Mutational analysis of a minibinder against a bacterial twin-arginine translocation pathway signal protein

The target is a bacterial twin-arginine translocation pathway signal protein with the sequence: MPLTPLLCLLVLAAPPKGMTRERVRAGATPPAKAETTVNVVHLHTKEVLVMPVRGKFKPSPEVLSRFLRCRFSDQERPMDPRLGDLMSAVAAQFGQPELWVVSGYRAPRFNTMLRKKLGEVARNSLHTRGEALDVIVPGADLGLVSKSLRKLKKGGVGYYPGSEFVHMDVGPVRFWEGN

The starting design is a 66-residue minibinder: MKYKIESSEKFKEKLKELGFKEKAELSGKEVQELYDKFLKKFGRFRFVLKKDAEGNAIIRIEDPKK

Every gain, loss or neutral effect below, like every structure, is computed rather than measured.

The binder mutation p.Tyr3His is predicted to be helpful. In the binder's first strand, Tyr3 hydrogen-bonds to target Thr37 and Asn39 and rests against Asn39 and Val50. The smaller histidine keeps the Asn39 bond and the Val50 contact. The benefit may arise elsewhere, since binder Lys29, Gln32 and Leu49 now reach target Phe57, Pro59 and Glu98, respectively. This variant becomes the template, the design on which further mutations are made.

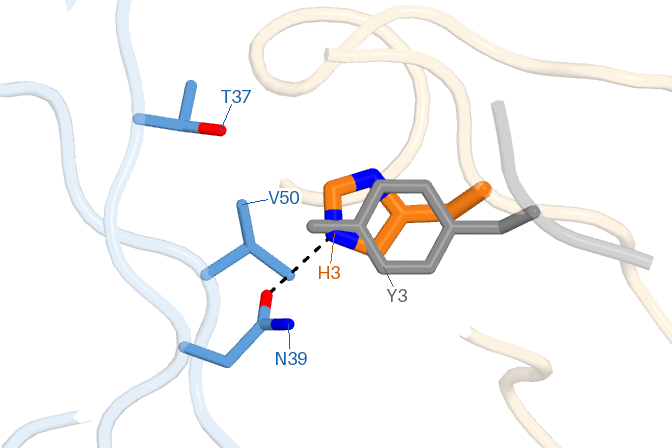
Binder p.Tyr3His, with the old side chain in gray, the new one in orange and target Thr37, Asn39 and Val50 in blue. Each close-up shows one of several predicted models, with close polar atoms joined by dashes; only those that persist from model to model count as bonds in the text.

With p.Lys29Glu, predicted binding is greatly reduced. Lys29, in the binder's second helix, lies against target Phe57, but the variant cannot be placed reliably on the target. The shorter, negatively charged glutamate may be a poorer partner for the aromatic ring. Lysine stays.

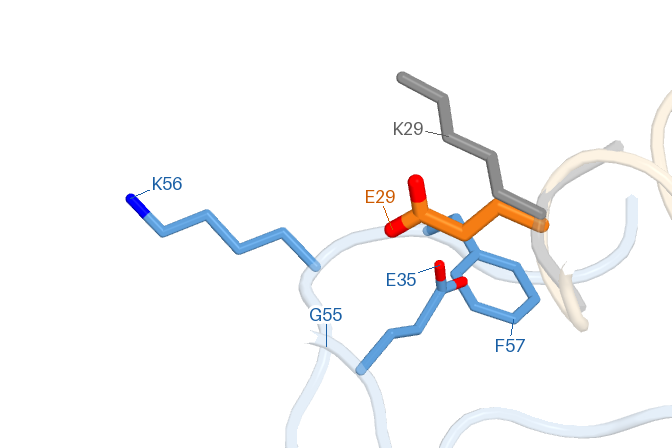
Binder p.Lys29Glu, overlaid on the template's pose, near target Glu35, Lys56 and Phe57.

The pair p.Leu39Arg + p.Ala57Met has a strongly negative predicted effect and is dropped. Binder Leu39, also in the second helix, sits against target Glu62, Val63 and Arg66, while Ala57 in the binder's fourth strand only grazes target Asn39. No dependable binding geometry emerges. Repulsion from target Arg66 and crowding by methionine are both plausible, but their effects cannot be separated.

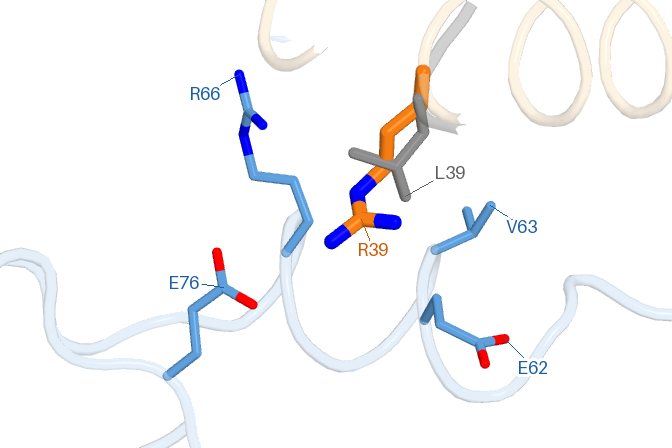
Binder p.Leu39Arg, overlaid on the template's pose, with target Glu62, Val63, Arg66 and Glu76.

Predicted binding is much weaker with p.Leu39Tyr, so leucine is retained. Tyrosine still meets target Glu62 and Arg66 but loses Val63, and the backbones of binder Gly43 and Phe45 no longer hydrogen-bond to target Arg66. New contacts from binder Tyr35 and Val48 do not compensate. The long, flat ring probably fits this target helix less well than a branched aliphatic side chain.

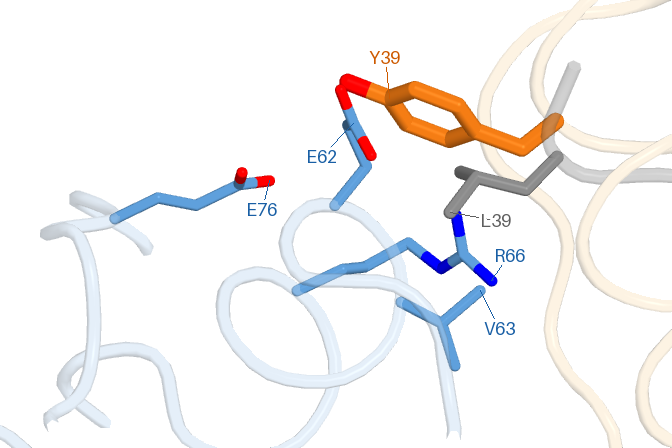
Binder p.Leu39Tyr beside target Glu62, Val63, Arg66 and Glu76.

On this template, p.Phe47Met is predicted to be very harmful and is not kept. Both residues pair the backbone of the binder's third strand with that of target Val48, and methionine adds packing against that valine. However, the binder shifts, and its Gly43 loses the hydrogen bond to target Arg66. The displacement may cost more than the added packing provides.

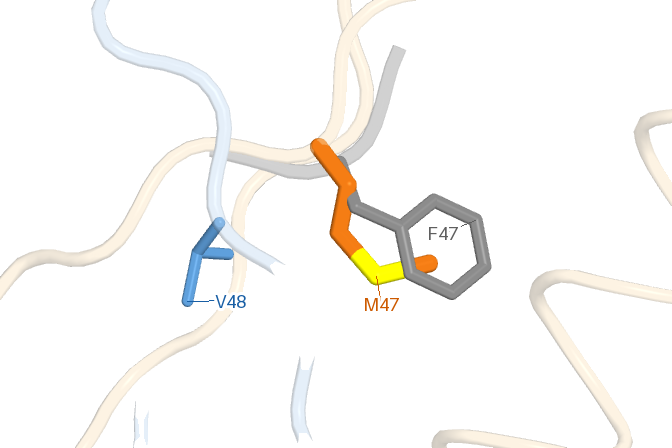
Binder p.Phe47Met next to target Val48.

Combining p.Leu49Ile + p.Ile59Val sharply reduces predicted binding, and neither is adopted. Binder Leu49, in the third strand, contacts target Asn39, Val48 and Glu98, whereas binder Ile59, in the fourth, just brushes target Val48 and Val50. The variant's position on the target is uncertain. Altered branching at position 49 or lost bulk at position 59 could each disturb packing around the sheet.

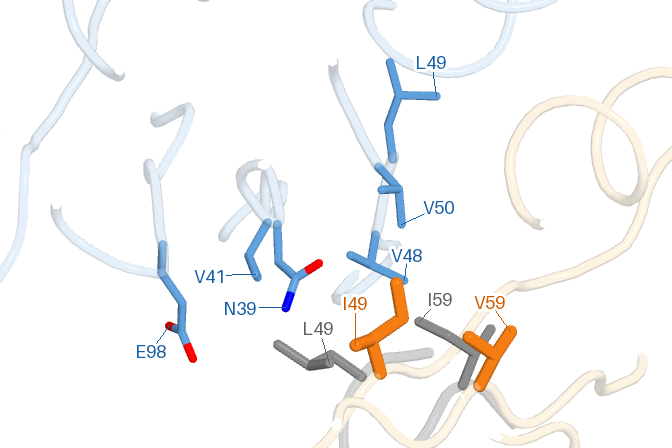
Binder p.Leu49Ile + p.Ile59Val, overlaid on the template's pose, near target Asn39, Val48, Val50 and Glu98.

For p.Tyr35Phe + p.Ala57Phe, the predicted effect is strongly negative, and the template stands. Tyr35 in the binder's second helix leans on target Val63, and binder Ala57 lies at the edge of target Asn39. The variant yields no trustworthy complex. Removing the tyrosine hydroxyl may matter, as may putting a ring in place of a methyl group, but neither is tested alone.

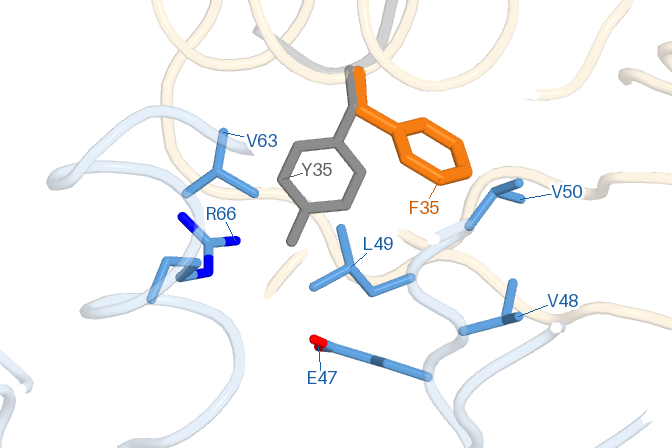
Binder p.Tyr35Phe, overlaid on the template's pose, with target Val48, Leu49, Val63 and Arg66.

Predicted binding is improved by p.Gln32Phe. In the binder's second helix, Gln32 hydrogen-bonds to the backbone of target Val50 and touches Phe57 and Pro59. Phenylalanine gives up that bond but spreads across target Pro52, Phe57, Lys58 and Pro59. Binder Tyr35 also gains target Leu49, while the binder's own Leu49 loses target Asn39 and Glu98. Prolines and phenylalanine make good partners for an aromatic ring, so covering this largely nonpolar patch probably outweighs the lost bond. The variant is the new template.

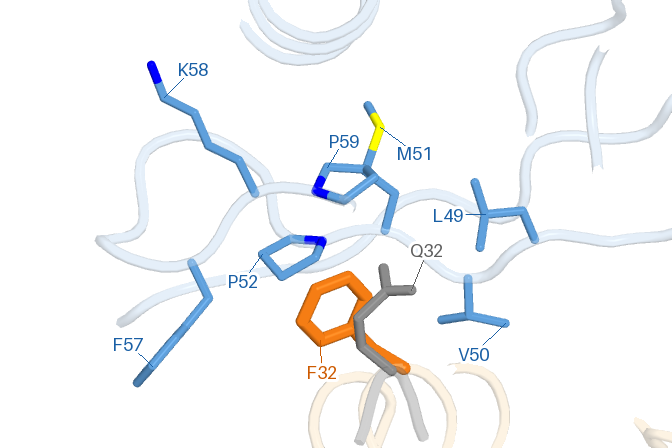
Binder p.Gln32Phe among target Val50, Pro52, Phe57, Lys58 and Pro59.

The mutation p.Arg44Lys leaves predicted binding essentially unchanged. Arg44, in a binder loop, makes only marginal contact with target Arg66, and lysine places a positive charge near that same residue. The exchange preserves charge and appears to disturb little. The template keeps arginine.

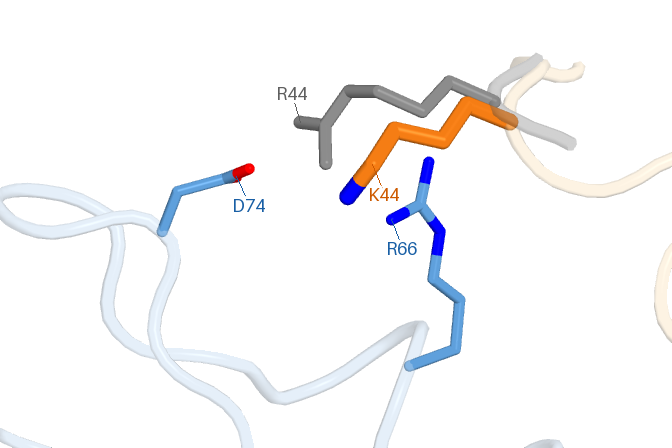
Binder p.Arg44Lys with target Arg66 and Asp74.

With p.Leu49Gly, predicted binding is far weaker, and leucine stays. Binder Leu49 packs against target Val48. Glycine loses this contact, although it forms a backbone hydrogen bond with target Lys46. Binder Arg46 gains a salt bridge to target Glu47 but also approaches the like-charged Arg69. The new polar contacts apparently cannot replace the nonpolar packing, and glycine's flexibility may also loosen the strand.

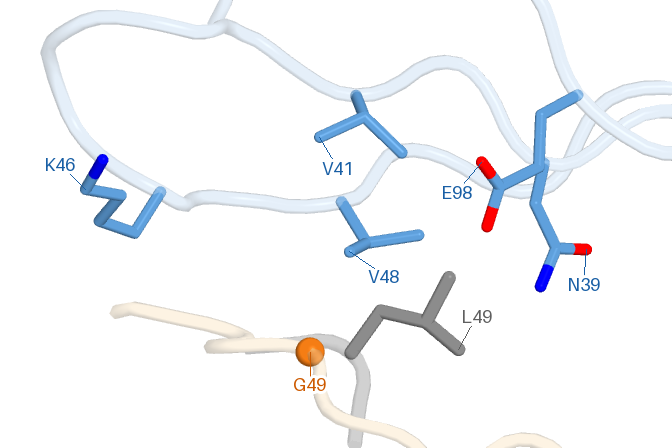
Binder p.Leu49Gly near target Asn39, Val41, Lys46, Val48 and Glu98.

Together, p.His3Tyr + p.Phe47Met give stronger predicted binding, and both enter the template. The restored Tyr3 keeps histidine's contacts with target Asn39 and Val50 and adds packing against Asn39. Binder Met47 retains the backbone pairing with target Val48 and also presses against it. Elsewhere, binder Phe32 gains target Met51, and binder Arg44 rests against target Arg66 and forms a salt bridge with Glu76, while binder Lys51 loses its salt bridge to target Glu98. Both Tyr3 and Met47 are disfavored in the earlier single comparisons, made with Gln32 present. Their value therefore seems to depend on each other, on Phe32, or on both.

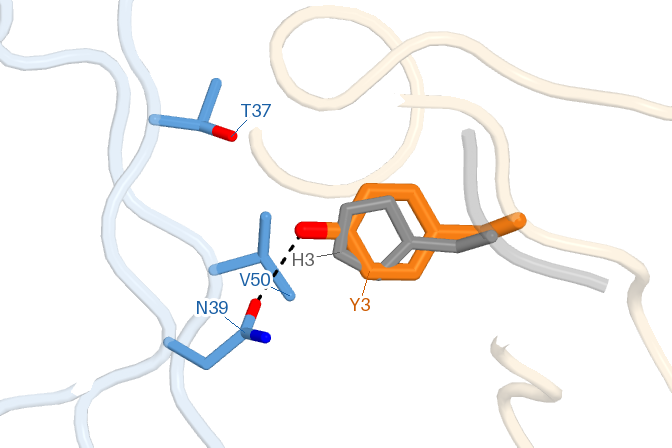
Binder p.His3Tyr with target Thr37, Asn39 and Val50.

Applied to the new template, p.Leu39Tyr is predicted to be harmful and is set aside. Tyrosine again keeps target Glu62 and Arg66 but loses Val63. The same loss in a different background supports the inference that leucine's fit against this valine matters.

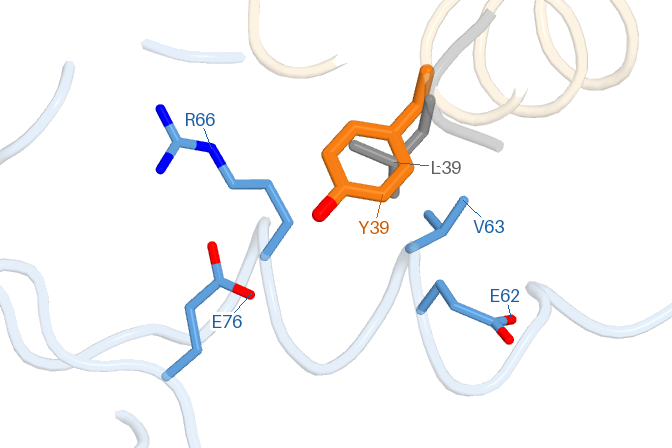
Binder p.Leu39Tyr facing target Glu62, Val63, Arg66 and Glu76.

The combination p.Leu39Tyr + p.Lys50Glu reduces predicted binding and is not carried forward. Position 39 once more loses target Val63, as does binder Asp36, and binder Lys29 parts from target Phe57. Position 50, in the binder's third strand, makes no persistent target contact with either charge, so the reversal offers no evident compensation for tyrosine.

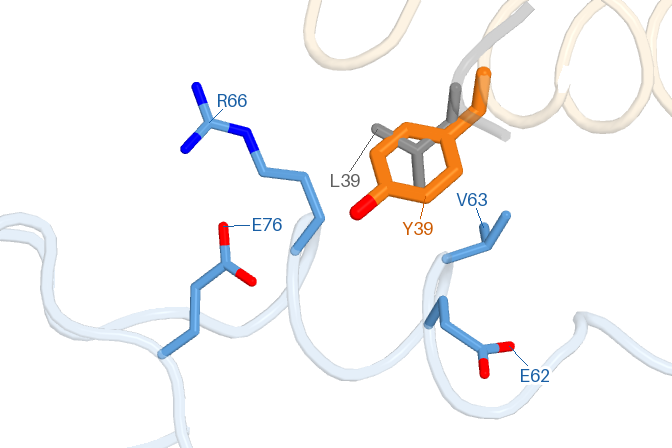
Target Glu62, Val63, Arg66 and Glu76 around binder p.Leu39Tyr.

Repeated in this background, p.Arg44Lys is predicted to be harmless, though it brings no gain and is not adopted. Lysine remains against target Arg66 but lacks arginine's salt bridge to Glu76, which suggests that this bridge contributes little.

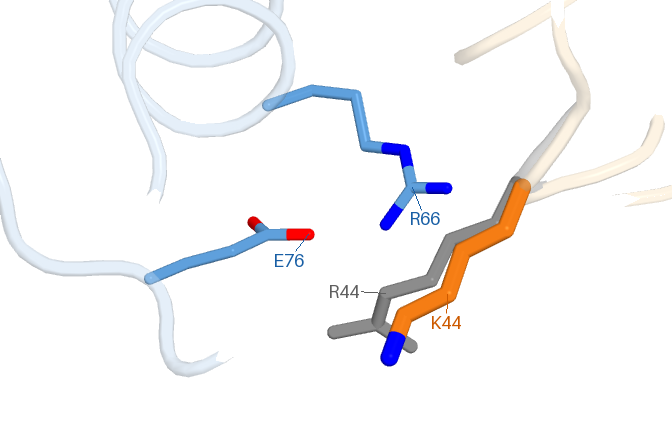
Binder p.Arg44Lys with target Arg66 and Glu76.

The predicted effect of p.Val48Ile is about neutral. The binder's Val48, in its third strand, scarcely reaches target Lys46 and Val48, and the larger isoleucine meets target Glu47. An extra nonpolar contact with a charged residue seems to add little, and valine remains.

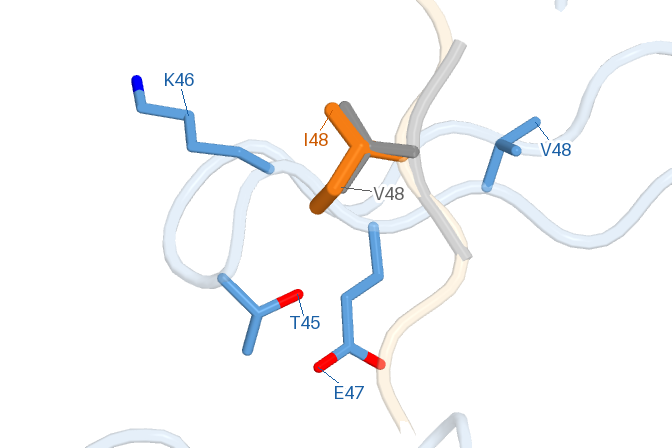
Binder p.Val48Ile beside target Thr45, Lys46, Glu47 and Val48.

Predicted binding is much the same with p.Asp36Gln. Asp36, in the binder's second helix, hydrogen-bonds to target Ser60 and touches Val63, close to the like-charged Glu62. Glutamine removes that charge, bonds to the backbone of target Ser60 and keeps Val63, but binder Phe32 loses target Met51. These small changes may cancel. The template retains aspartate.

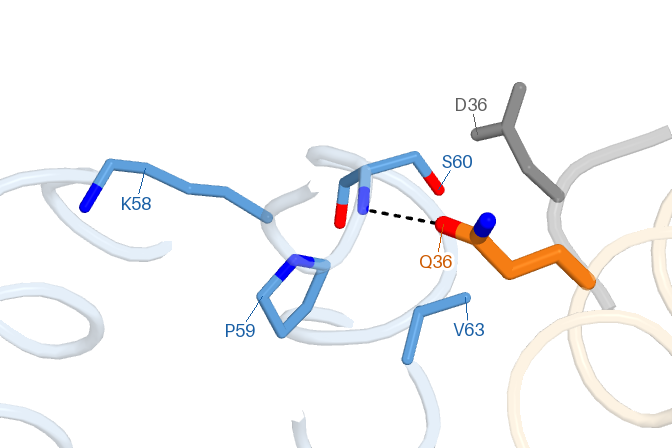
Binder p.Asp36Gln with target Lys58, Pro59, Ser60 and Val63.

With p.Lys51Arg, predicted binding is effectively unchanged, and lysine is kept. Neither side chain holds a lasting contact with the target from this position in the binder's third strand, which is consistent with a neutral exchange.

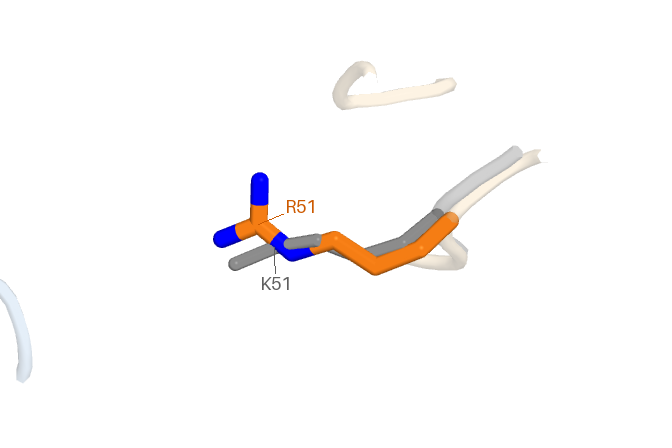
Binder p.Lys51Arg, with no target residue close enough to be drawn.

The best design overall carries p.Gln32Phe + p.Phe47Met, position 3 having returned to tyrosine. Its interface is modelled with confidence, and its predicted binding is much stronger than that of the starting design. Its sequence is: MKYKIESSEKFKEKLKELGFKEKAELSGKEVFELYDKFLKKFGRFRMVLKKDAEGNAIIRIEDPKK

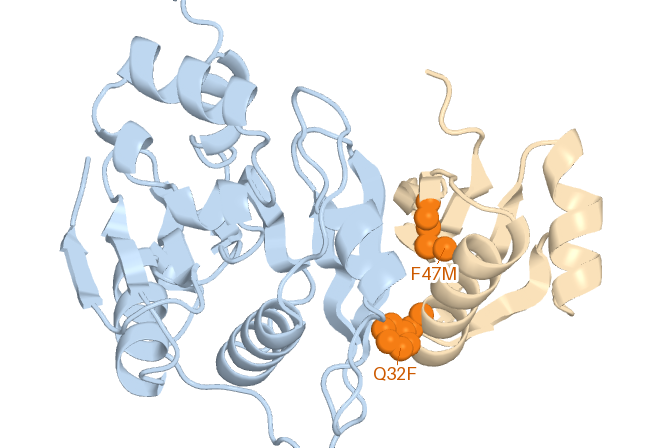
The final complex, with the target in pale blue, the binder in pale orange and the side chains that differ from the start as orange spheres.

Against this target, the predictions favor a binder that combines nonpolar packing from a helix with backbone pairing from a strand. On the helix, they favor phenylalanine at position 32 to cover target Val50 to Pro52 and Phe57 to Pro59, leucine at 39 against target Val63, and lysine rather than glutamate at 29 beside target Phe57. Binder Val31 and Tyr35 complete this face, although their individual contributions are untested. On the strand, position 47 pairs with the backbone of target Val48, and leucine at 49 covers the same valine, while binder Arg46 engages target Thr45 and Glu47. Methionine at 47 is favored only in the context of binder Tyr3 and Phe32. At position 3, a ring that hydrogen-bonds to target Asn39 serves, with the choice of tyrosine or histidine depending on the background.

Conservative changes at binder positions 36, 44, 48 and 51 make little predicted difference. The predictions argue against glutamate at 29, tyrosine at 39 and glycine at 49. They also disfavor Arg39 with Met57, Ile49 with Val59, and Phe35 with Phe57 in the binder, without showing which member of each pair is responsible.